Researcher: What surface does this minibinder cover? The target is a DUF3343 domain-containing protein from Eubacteriales, possibly a single domain of it.

Target sequence: MRRPELEYLLTFSSFYKAMYARDKLMEQGIHSKQQRVPTQLLRTCGQALLVTGYDLQRIIAVLSENQISTRGIFQAVTSNGTKEYQHI

Starting binder, 86 residues: PTLIERRFDRAKLLLKEVAEAGGKPLDAADYPFDIFDAESIYRVARALVRRFHRLRVEVGVPPETEAELDSLLQQIYEHAYRLAAQ

Predicted structure:
């Protein structure tokens, strides 16, 4: 049984893009943690924001309002007690 | 000048060059900062990031310039993080 979580990994091609996105999310009360993209998700180096406990549409609205493009968005999914990230 | 000051100066020069190549008025986000105050360093770095994003959207940034700016901003943030941990 698959259970999608309210947990998203927003990926970016550079450090400053992730930092800008984090700043804009924080302005809207959306907390995130900046980390490196796990190599299992993307082969190339990159930065990511881990965002937990917020609706995706709210996150996307902030990104869209600030003209922030991501390299991709992944959602945490729990399946039989195992968590993995799926590209969405 | 200190290493952090040189990094800020280089970042500002790169942004000035991008703005001029794109036909934009010369605009400097010249916020003074205290080299011993991590919050003031973060504040100026955030201002540079906002200007960088705006220029990238409006006129574009050459890939090699974007890479150098990204590296400088990362180094500045790491410096401020270490300073705040003291």
């Amino acid at each position: 049984m698959r259970r999608p979580e309210l947990e998203y990994l927003l990926t970016f091609s550079s450090f400053y893009k992730a930092m800008y996105a984090r700043d804009k999310l924080m302005e809207q009360g959306i907390h995130s943690k900046q980390q490196r993209v796990p190599t299992q998700l993307l082969r190339t180096c990159g930065q990511a924001l881990l965002v937990t406990g917020y609706d995706l549409q709210r996150i996307i609205a902030v990104l869209s309002e600030n003209q922030i493009s991501t390299r991709g968005i992944f959602q945490a999914v729990t399946s039989n007690g195992t968590k993995e990230y799926q590209h969405i | 000048p200190t290493l952090i000051e040189r990094r800020f100066d280089r970042a500002k020069l790169l942004l000035k060059e991008v703005a001029e190549a794109g036909g934009k008025p010369l605009d400097a986000a010249d916020y003074p900062f205290d080299i011993f105050d991590a919050e003031s360093i973060y504040r100026v770095a955030r201002a540079l990031v906002r200007r960088f994003h705006r220029l990238r959207v409006e006129v574009g940034v050459p890939p090699e310039t974007e890479a150098e700016l990204d590296s400088l901003l990362q180094q500045i943030y790491e410096h401020a993080y270490r300073l705040a941990a003291q």

Modeller: It covers a mostly helical patch where the target's Phe15, Tyr16, Met19 and Tyr20 lie alongside charged Lys17 and Asp23. The binder's second and third helices face it. Nothing here comes from an assay; structures and binding effects are all model predictions.

Researcher: What does Arg56Asp do in the binder's second helix?

Modeller: Arg56 hydrogen-bonds to target Tyr16 but lies near another positive residue, target Lys17. The change is computed to be strongly favorable, and this mutant becomes the baseline. Asp56 forms a salt bridge with Lys17, so turning repulsion into attraction is the likely reason. Other contacts shift too, with binder Val57 now meeting target Gln67.

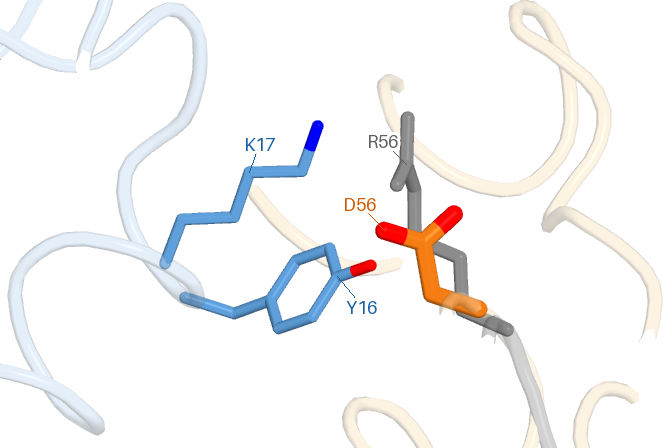
Arg56Asp, with the old side chain in gray, the new one in orange, and target Tyr16 and Lys17 in blue. Each close-up shows one of several predicted models, with close polar atoms joined by dashes; the text goes by what most predictions agree on, which may be fewer bonds.

Researcher: How about Phe52Leu/Gln74Arg on top of that?

Modeller: Phe52, in the second helix, rests against target Tyr16, and Gln74, in the third, against target Phe15. The pair is computed to be favorable and joins the baseline. Both new residues keep those partners. Binder Glu66 and Asp70 regain contacts with Tyr16 that the previous change removes, while Asp56 loses its salt bridge. The smaller leucine may let Tyr16 settle better, though either change could contribute.

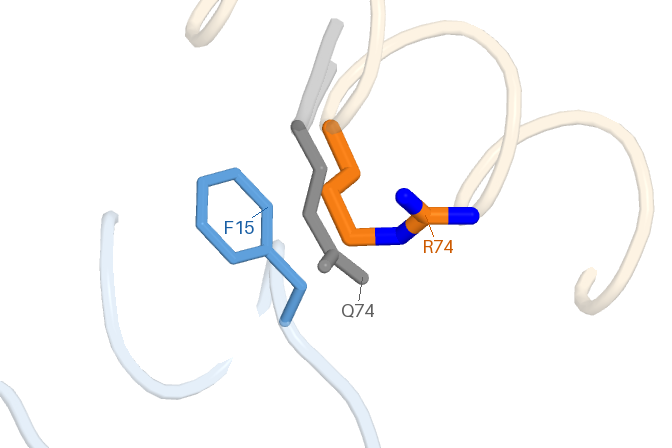
Gln74Arg beside target Phe15.

Researcher: What happens with Asp70Ser in the third helix?

Modeller: Asp70 lies against target Ser14, Phe15 and Tyr16, hydrogen-bonding to the backbone of the last two. Serine is computed to be unfavorable, so aspartate stays. Ser70 retains only the bond to Tyr16. A carboxylate can accept hydrogen bonds from neighboring backbone amides at once, which a lone hydroxyl probably cannot match here.

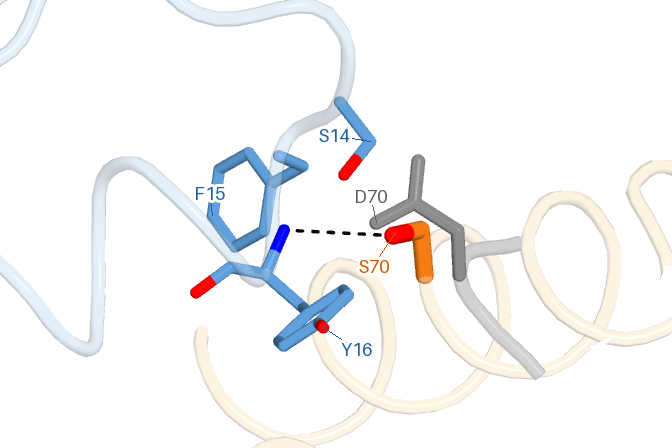
Asp70Ser with target Ser14, Phe15 and Tyr16.

Researcher: And Arg46Lys, in the second helix?

Modeller: Arg46 leans on target Asp23. The swap is computed to be neutral and is not carried forward. Lys46 makes a salt bridge with Asp23, but the charge is unchanged, and water may compete with such a pairing enough that it adds little.

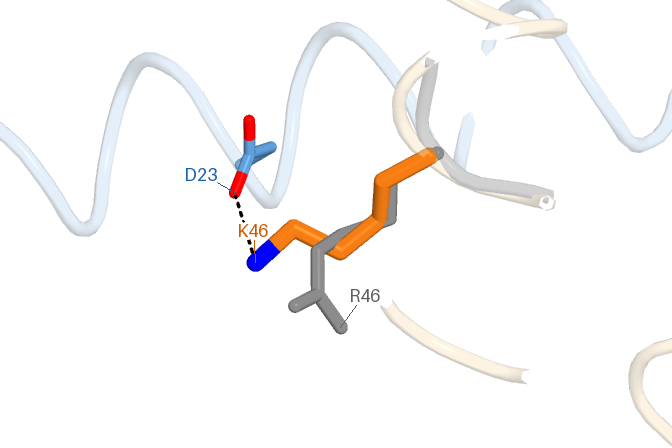
Arg46Lys next to target Asp23.

Researcher: What about two lysines, Leu13Lys/Arg50Lys?

Modeller: Leu13, in the first helix, has no lasting contact with the target, while Arg50, in the second, lies against target Tyr20. This mutant is computed to be neutral, leaving the baseline as it is. Lys13 also stays off the target. Lys50 keeps the Tyr20 contact and sits near the like charge of target Lys24. One long, positive side chain seems to serve about as well as the other.

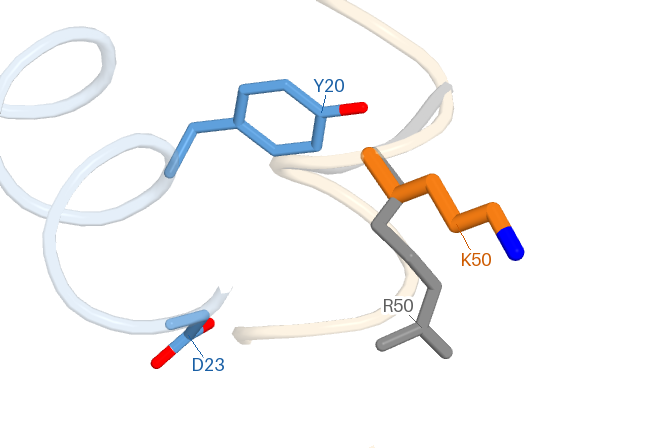
Arg50Lys with target Tyr20 and Asp23.

Researcher: How does His53Leu/Tyr77Met fare?

Modeller: His53, in the second helix, touches target Tyr20 and Ile68 and hydrogen-bonds to the backbone of target Asn66. Tyr77, in the third, covers target Phe15 and Met19. Replacing both is computed to be strongly unfavorable. Met77 keeps the same partners, but Leu53 meets only target Tyr16 and Tyr20, and binder Val49, Arg50 and Val57 lose contacts. Leucine's side chain cannot hydrogen-bond, which plausibly loosens the second helix, although losing the ring at 77 may also matter.

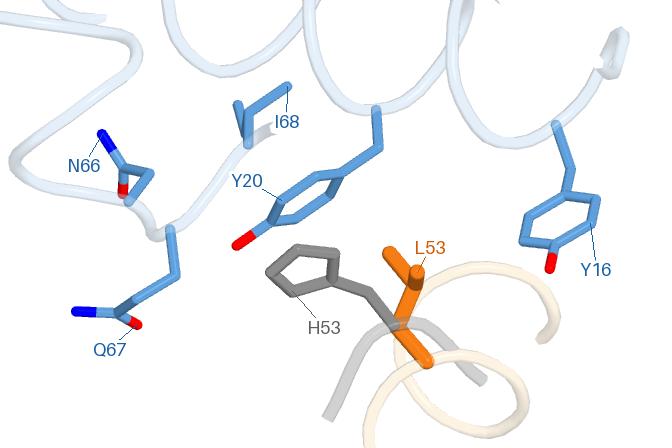
His53Leu among target Tyr16, Tyr20, Asn66, Gln67 and Ile68.

Researcher: And Asp70Pro/Leu73Val, both in the third helix?

Modeller: Asp70 holds the target backbone at Phe15 and Tyr16, residues that Leu73 only grazes. The combination is computed to be strongly unfavorable. No reliable bound arrangement emerges, so there are no new contacts to describe. Proline removes the carboxylate and tends to distort helices, making it the likelier cause, but valine also suits helices less well than leucine.

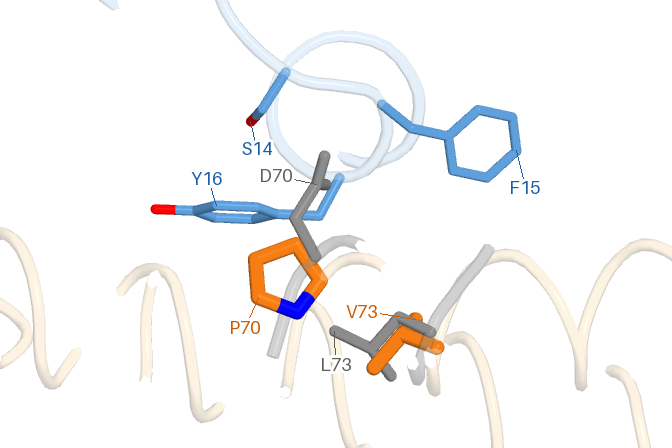
Asp70Pro/Leu73Val with target Ser14, Phe15 and Tyr16.

Researcher: What comes of Leu73Ala/Arg74Ser?

Modeller: Next to the lightly engaged Leu73, Arg74 rests on target Phe15. Shortening both is computed to be unfavorable. Ser74 still meets Phe15, and Ala73 just brushes it, no longer reaching target Tyr16. The smaller side chains probably cover less of this aromatic surface.

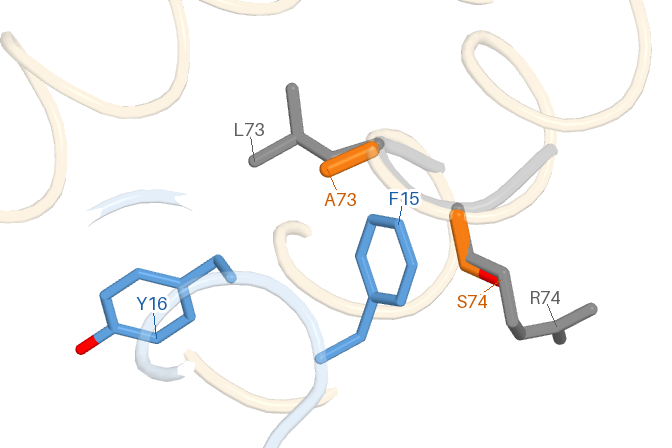
Leu73Ala/Arg74Ser beside target Phe15 and Tyr16.

Researcher: What about Arg50Lys/Leu52Phe?

Modeller: Arg50 contacts target Tyr20, and Leu52 contacts target Tyr16. The result is computed to be strongly unfavorable. Both contacts persist, with Lys50 near target Lys24, but binder Asp70 no longer nestles against Tyr16. Since Arg50Lys appears in an earlier neutral mutant, suspicion falls on phenylalanine, whose bulk may disturb how Tyr16 sits.

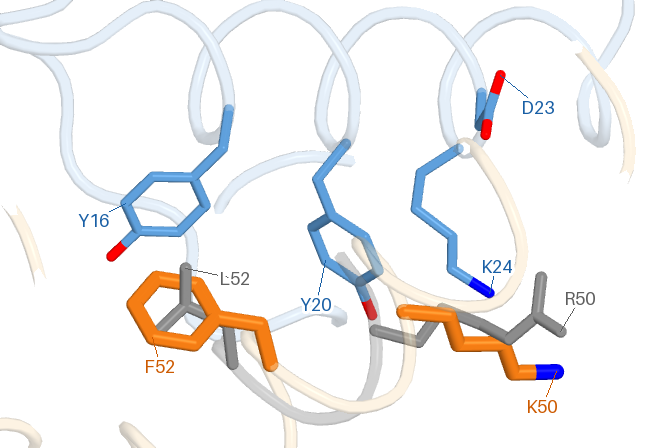
Arg50Lys/Leu52Phe with target Tyr16, Tyr20, Asp23 and Lys24.

Researcher: Arg46Ala/Glu66Arg alters two charges. What follows?

Modeller: Arg46 touches target Asp23. Glu66, in the third helix, lies against target Tyr16, hydrogen-bonds to it and forms a salt bridge with target Lys17. The mutant is computed to be neutral and is not kept. Ala46 hardly reaches Asp23, and Arg66 retains only the packing against Tyr16. Binder Asp56 picks up a hydrogen bond to Tyr16, which may compensate.

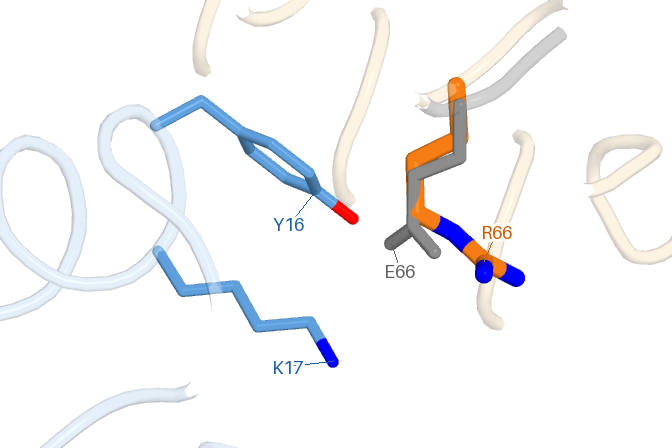
Glu66Arg near target Tyr16 and Lys17.

Researcher: And Tyr42Met/Arg50Ala, in the second helix?

Modeller: Tyr42 makes no persistent target contact, whereas Arg50 lies along target Tyr20. Together the changes are computed to be favorable, and both enter the baseline. Met42 stays off the target and Ala50 still meets Tyr20. Alanine favors helices and removes a positive charge from the vicinity of target Lys24, which may help, but its effect cannot be separated from methionine's.

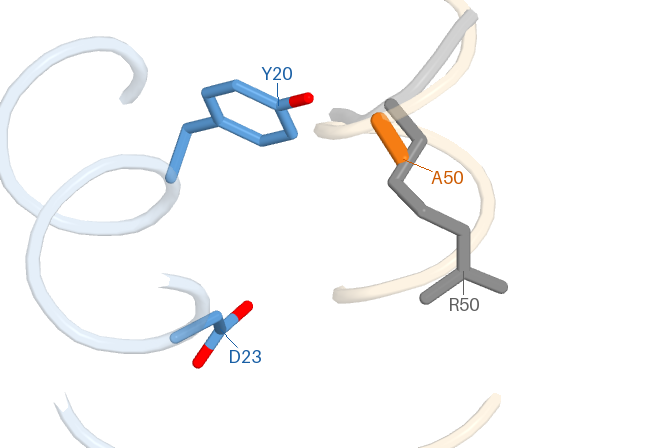
Arg50Ala with target Tyr20 and Asp23.

Researcher: How does Leu73Phe/Arg74Gln compare with that baseline?

Modeller: Leu73 skims target Phe15 and Tyr16, and Arg74 leans on Phe15. This pair is computed to be neutral, so the baseline holds. Phe73 remains marginal despite its size, Gln74 keeps the Phe15 contact, and binder Arg54 gains a hydrogen bond to target Gln67. A positive charge at 74 therefore seems dispensable.

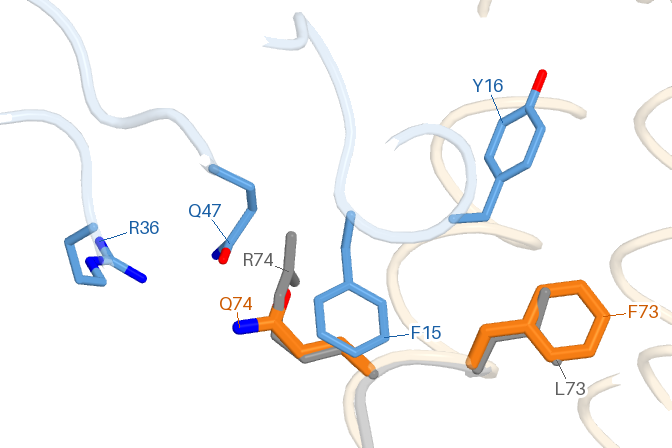
Leu73Phe/Arg74Gln with target Phe15, Tyr16, Arg36 and Gln47.

Researcher: What does Arg46Asn/Val49Leu do?

Modeller: Arg46 meets target Asp23, and Val49, a helical turn along, fits against target Tyr16 and Tyr20. The changes are computed to be unfavorable. Asn46 scarcely contacts Asp23. Leu49 additionally reaches target Met19, but binder Ala50 loses Tyr20. The larger leucine may wedge its neighbor away, and asparagine may weaken the helix.

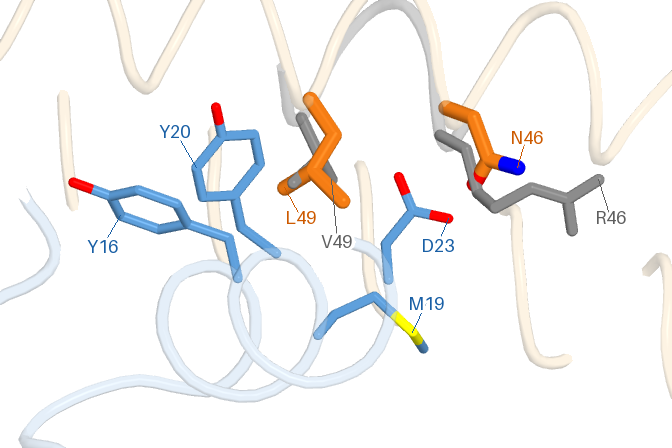
Arg46Asn/Val49Leu with target Tyr16, Met19, Tyr20 and Asp23.

Researcher: And the adjacent pair, Leu52Val/His53Asn?

Modeller: Leu52 sits against target Tyr16, while His53 links target Tyr20, Ile68 and the Asn66 backbone. This mutant is computed to be strongly unfavorable. Val52 still touches Tyr16, but Asn53 keeps only Tyr20. Both histidine replacements lose the same backbone bond and Ile68 contact, suggesting that the ring's reach and polarity matter together. Valine's shorter, branched shape could add to the cost.

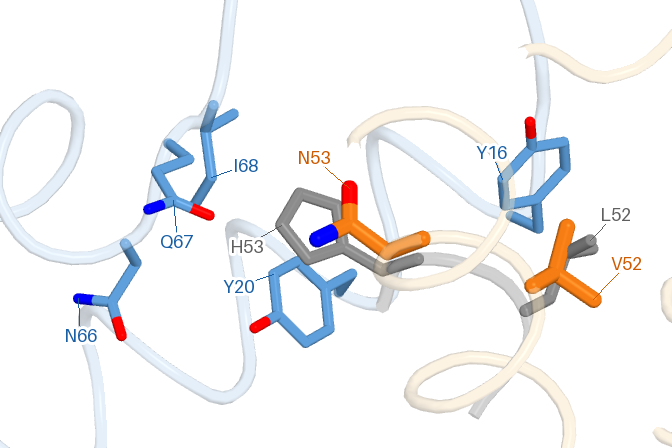
Leu52Val/His53Asn among target Tyr16, Tyr20, Asn66, Gln67 and Ile68.

Researcher: What about Ala50Val/Arg74Tyr?

Modeller: Ala50 contacts target Tyr20, and Arg74 target Phe15. The pair is computed to be unfavorable. Both replacements keep those partners, while binder Arg46 reaches target Met19, pairs with target Asp23 and nears the like charge of target Arg22. The contacts offer no clear explanation.

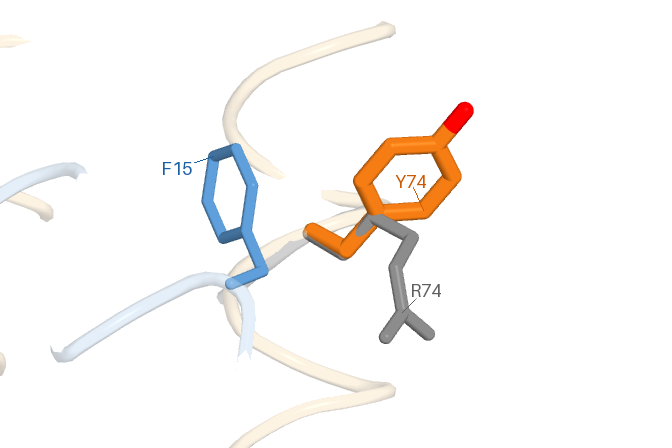
Arg74Tyr beside target Phe15.

Researcher: How does Met42Phe/Glu64Lys turn out?

Modeller: Neither Met42 in the second helix nor Glu64 in the third steadily touches the target. Changing them is computed to be neutral, and neither change is kept. The replacements make no lasting contact either, which probably explains the tolerance.

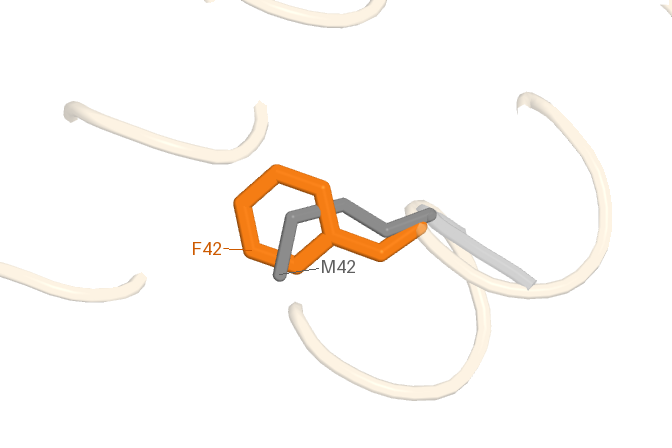
Met42Phe, with no target residue close enough to be drawn.

Researcher: And Arg46Tyr/Leu52Ser?

Modeller: Arg46 rests on target Asp23, and Leu52 on target Tyr16. The outcome is computed to be strongly unfavorable. Both new residues retain their partners, and the third helix gains some contacts. However, binder Val49 loses Tyr16, Ala50 loses target Tyr20, and Glu66 loses its hydrogen bond to Tyr16. Small, polar serine probably supports that ring poorly, though tyrosine at 46 may share responsibility.

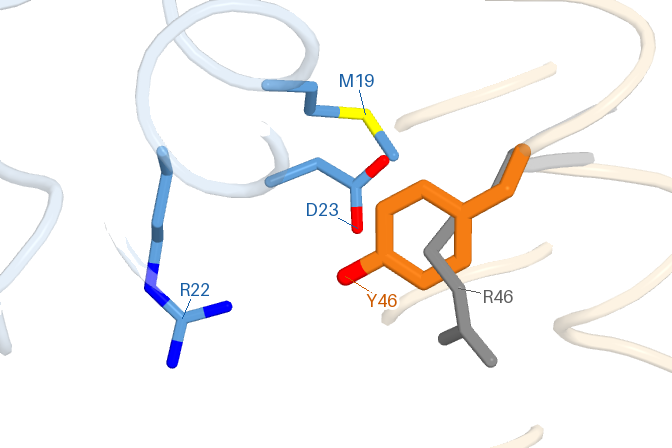
Arg46Tyr with target Met19, Arg22 and Asp23.

Researcher: Which design comes out best overall?

Modeller: The one carrying Tyr42Met/Arg50Ala/Phe52Leu/Arg56Asp/Gln74Arg. It is computed to be strongly favorable relative to the start, and its interface is predicted with confidence.

Its sequence is: PTLIERRFDRAKLLLKEVAEAGGKPLDAADYPFDIFDAESIMRVARALVARLHRLDVEVGVPPETEAELDSLLRQIYEHAYRLAAQ

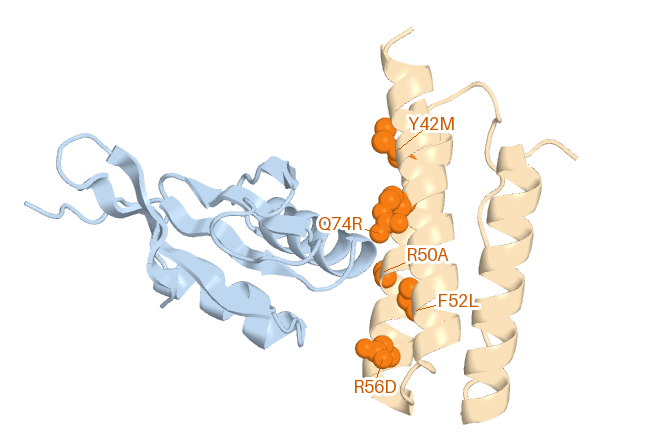
The whole final complex, with the target in pale blue, the binder in pale orange and side chains that differ from the start as orange spheres.

Researcher: So what does this target want from a binder?

Modeller: The predictions favor close packing around the target's Phe15, Tyr16 and Tyr20, secured by hydrogen bonds from binder Asp70 and His53 to the target backbone. On the binder, they favor modest nonpolar side chains at Val49, Ala50 and Leu52, and aspartate over arginine at 56, near target Lys17. Binder Tyr77 covers target Phe15 and Met19, with a long, flexible residue such as arginine or glutamine at 74. Binder positions 13, 42, 46, 64 and 66 appear more tolerant.

The predictions argue against serine or proline at 70, replacing His53, enlarging Val49, shrinking 73 and 74 together, or going bulkier or smaller than leucine at 52. The preferences at 56 and 70 rest on single changes; the others are inferred from pairs and are less certain.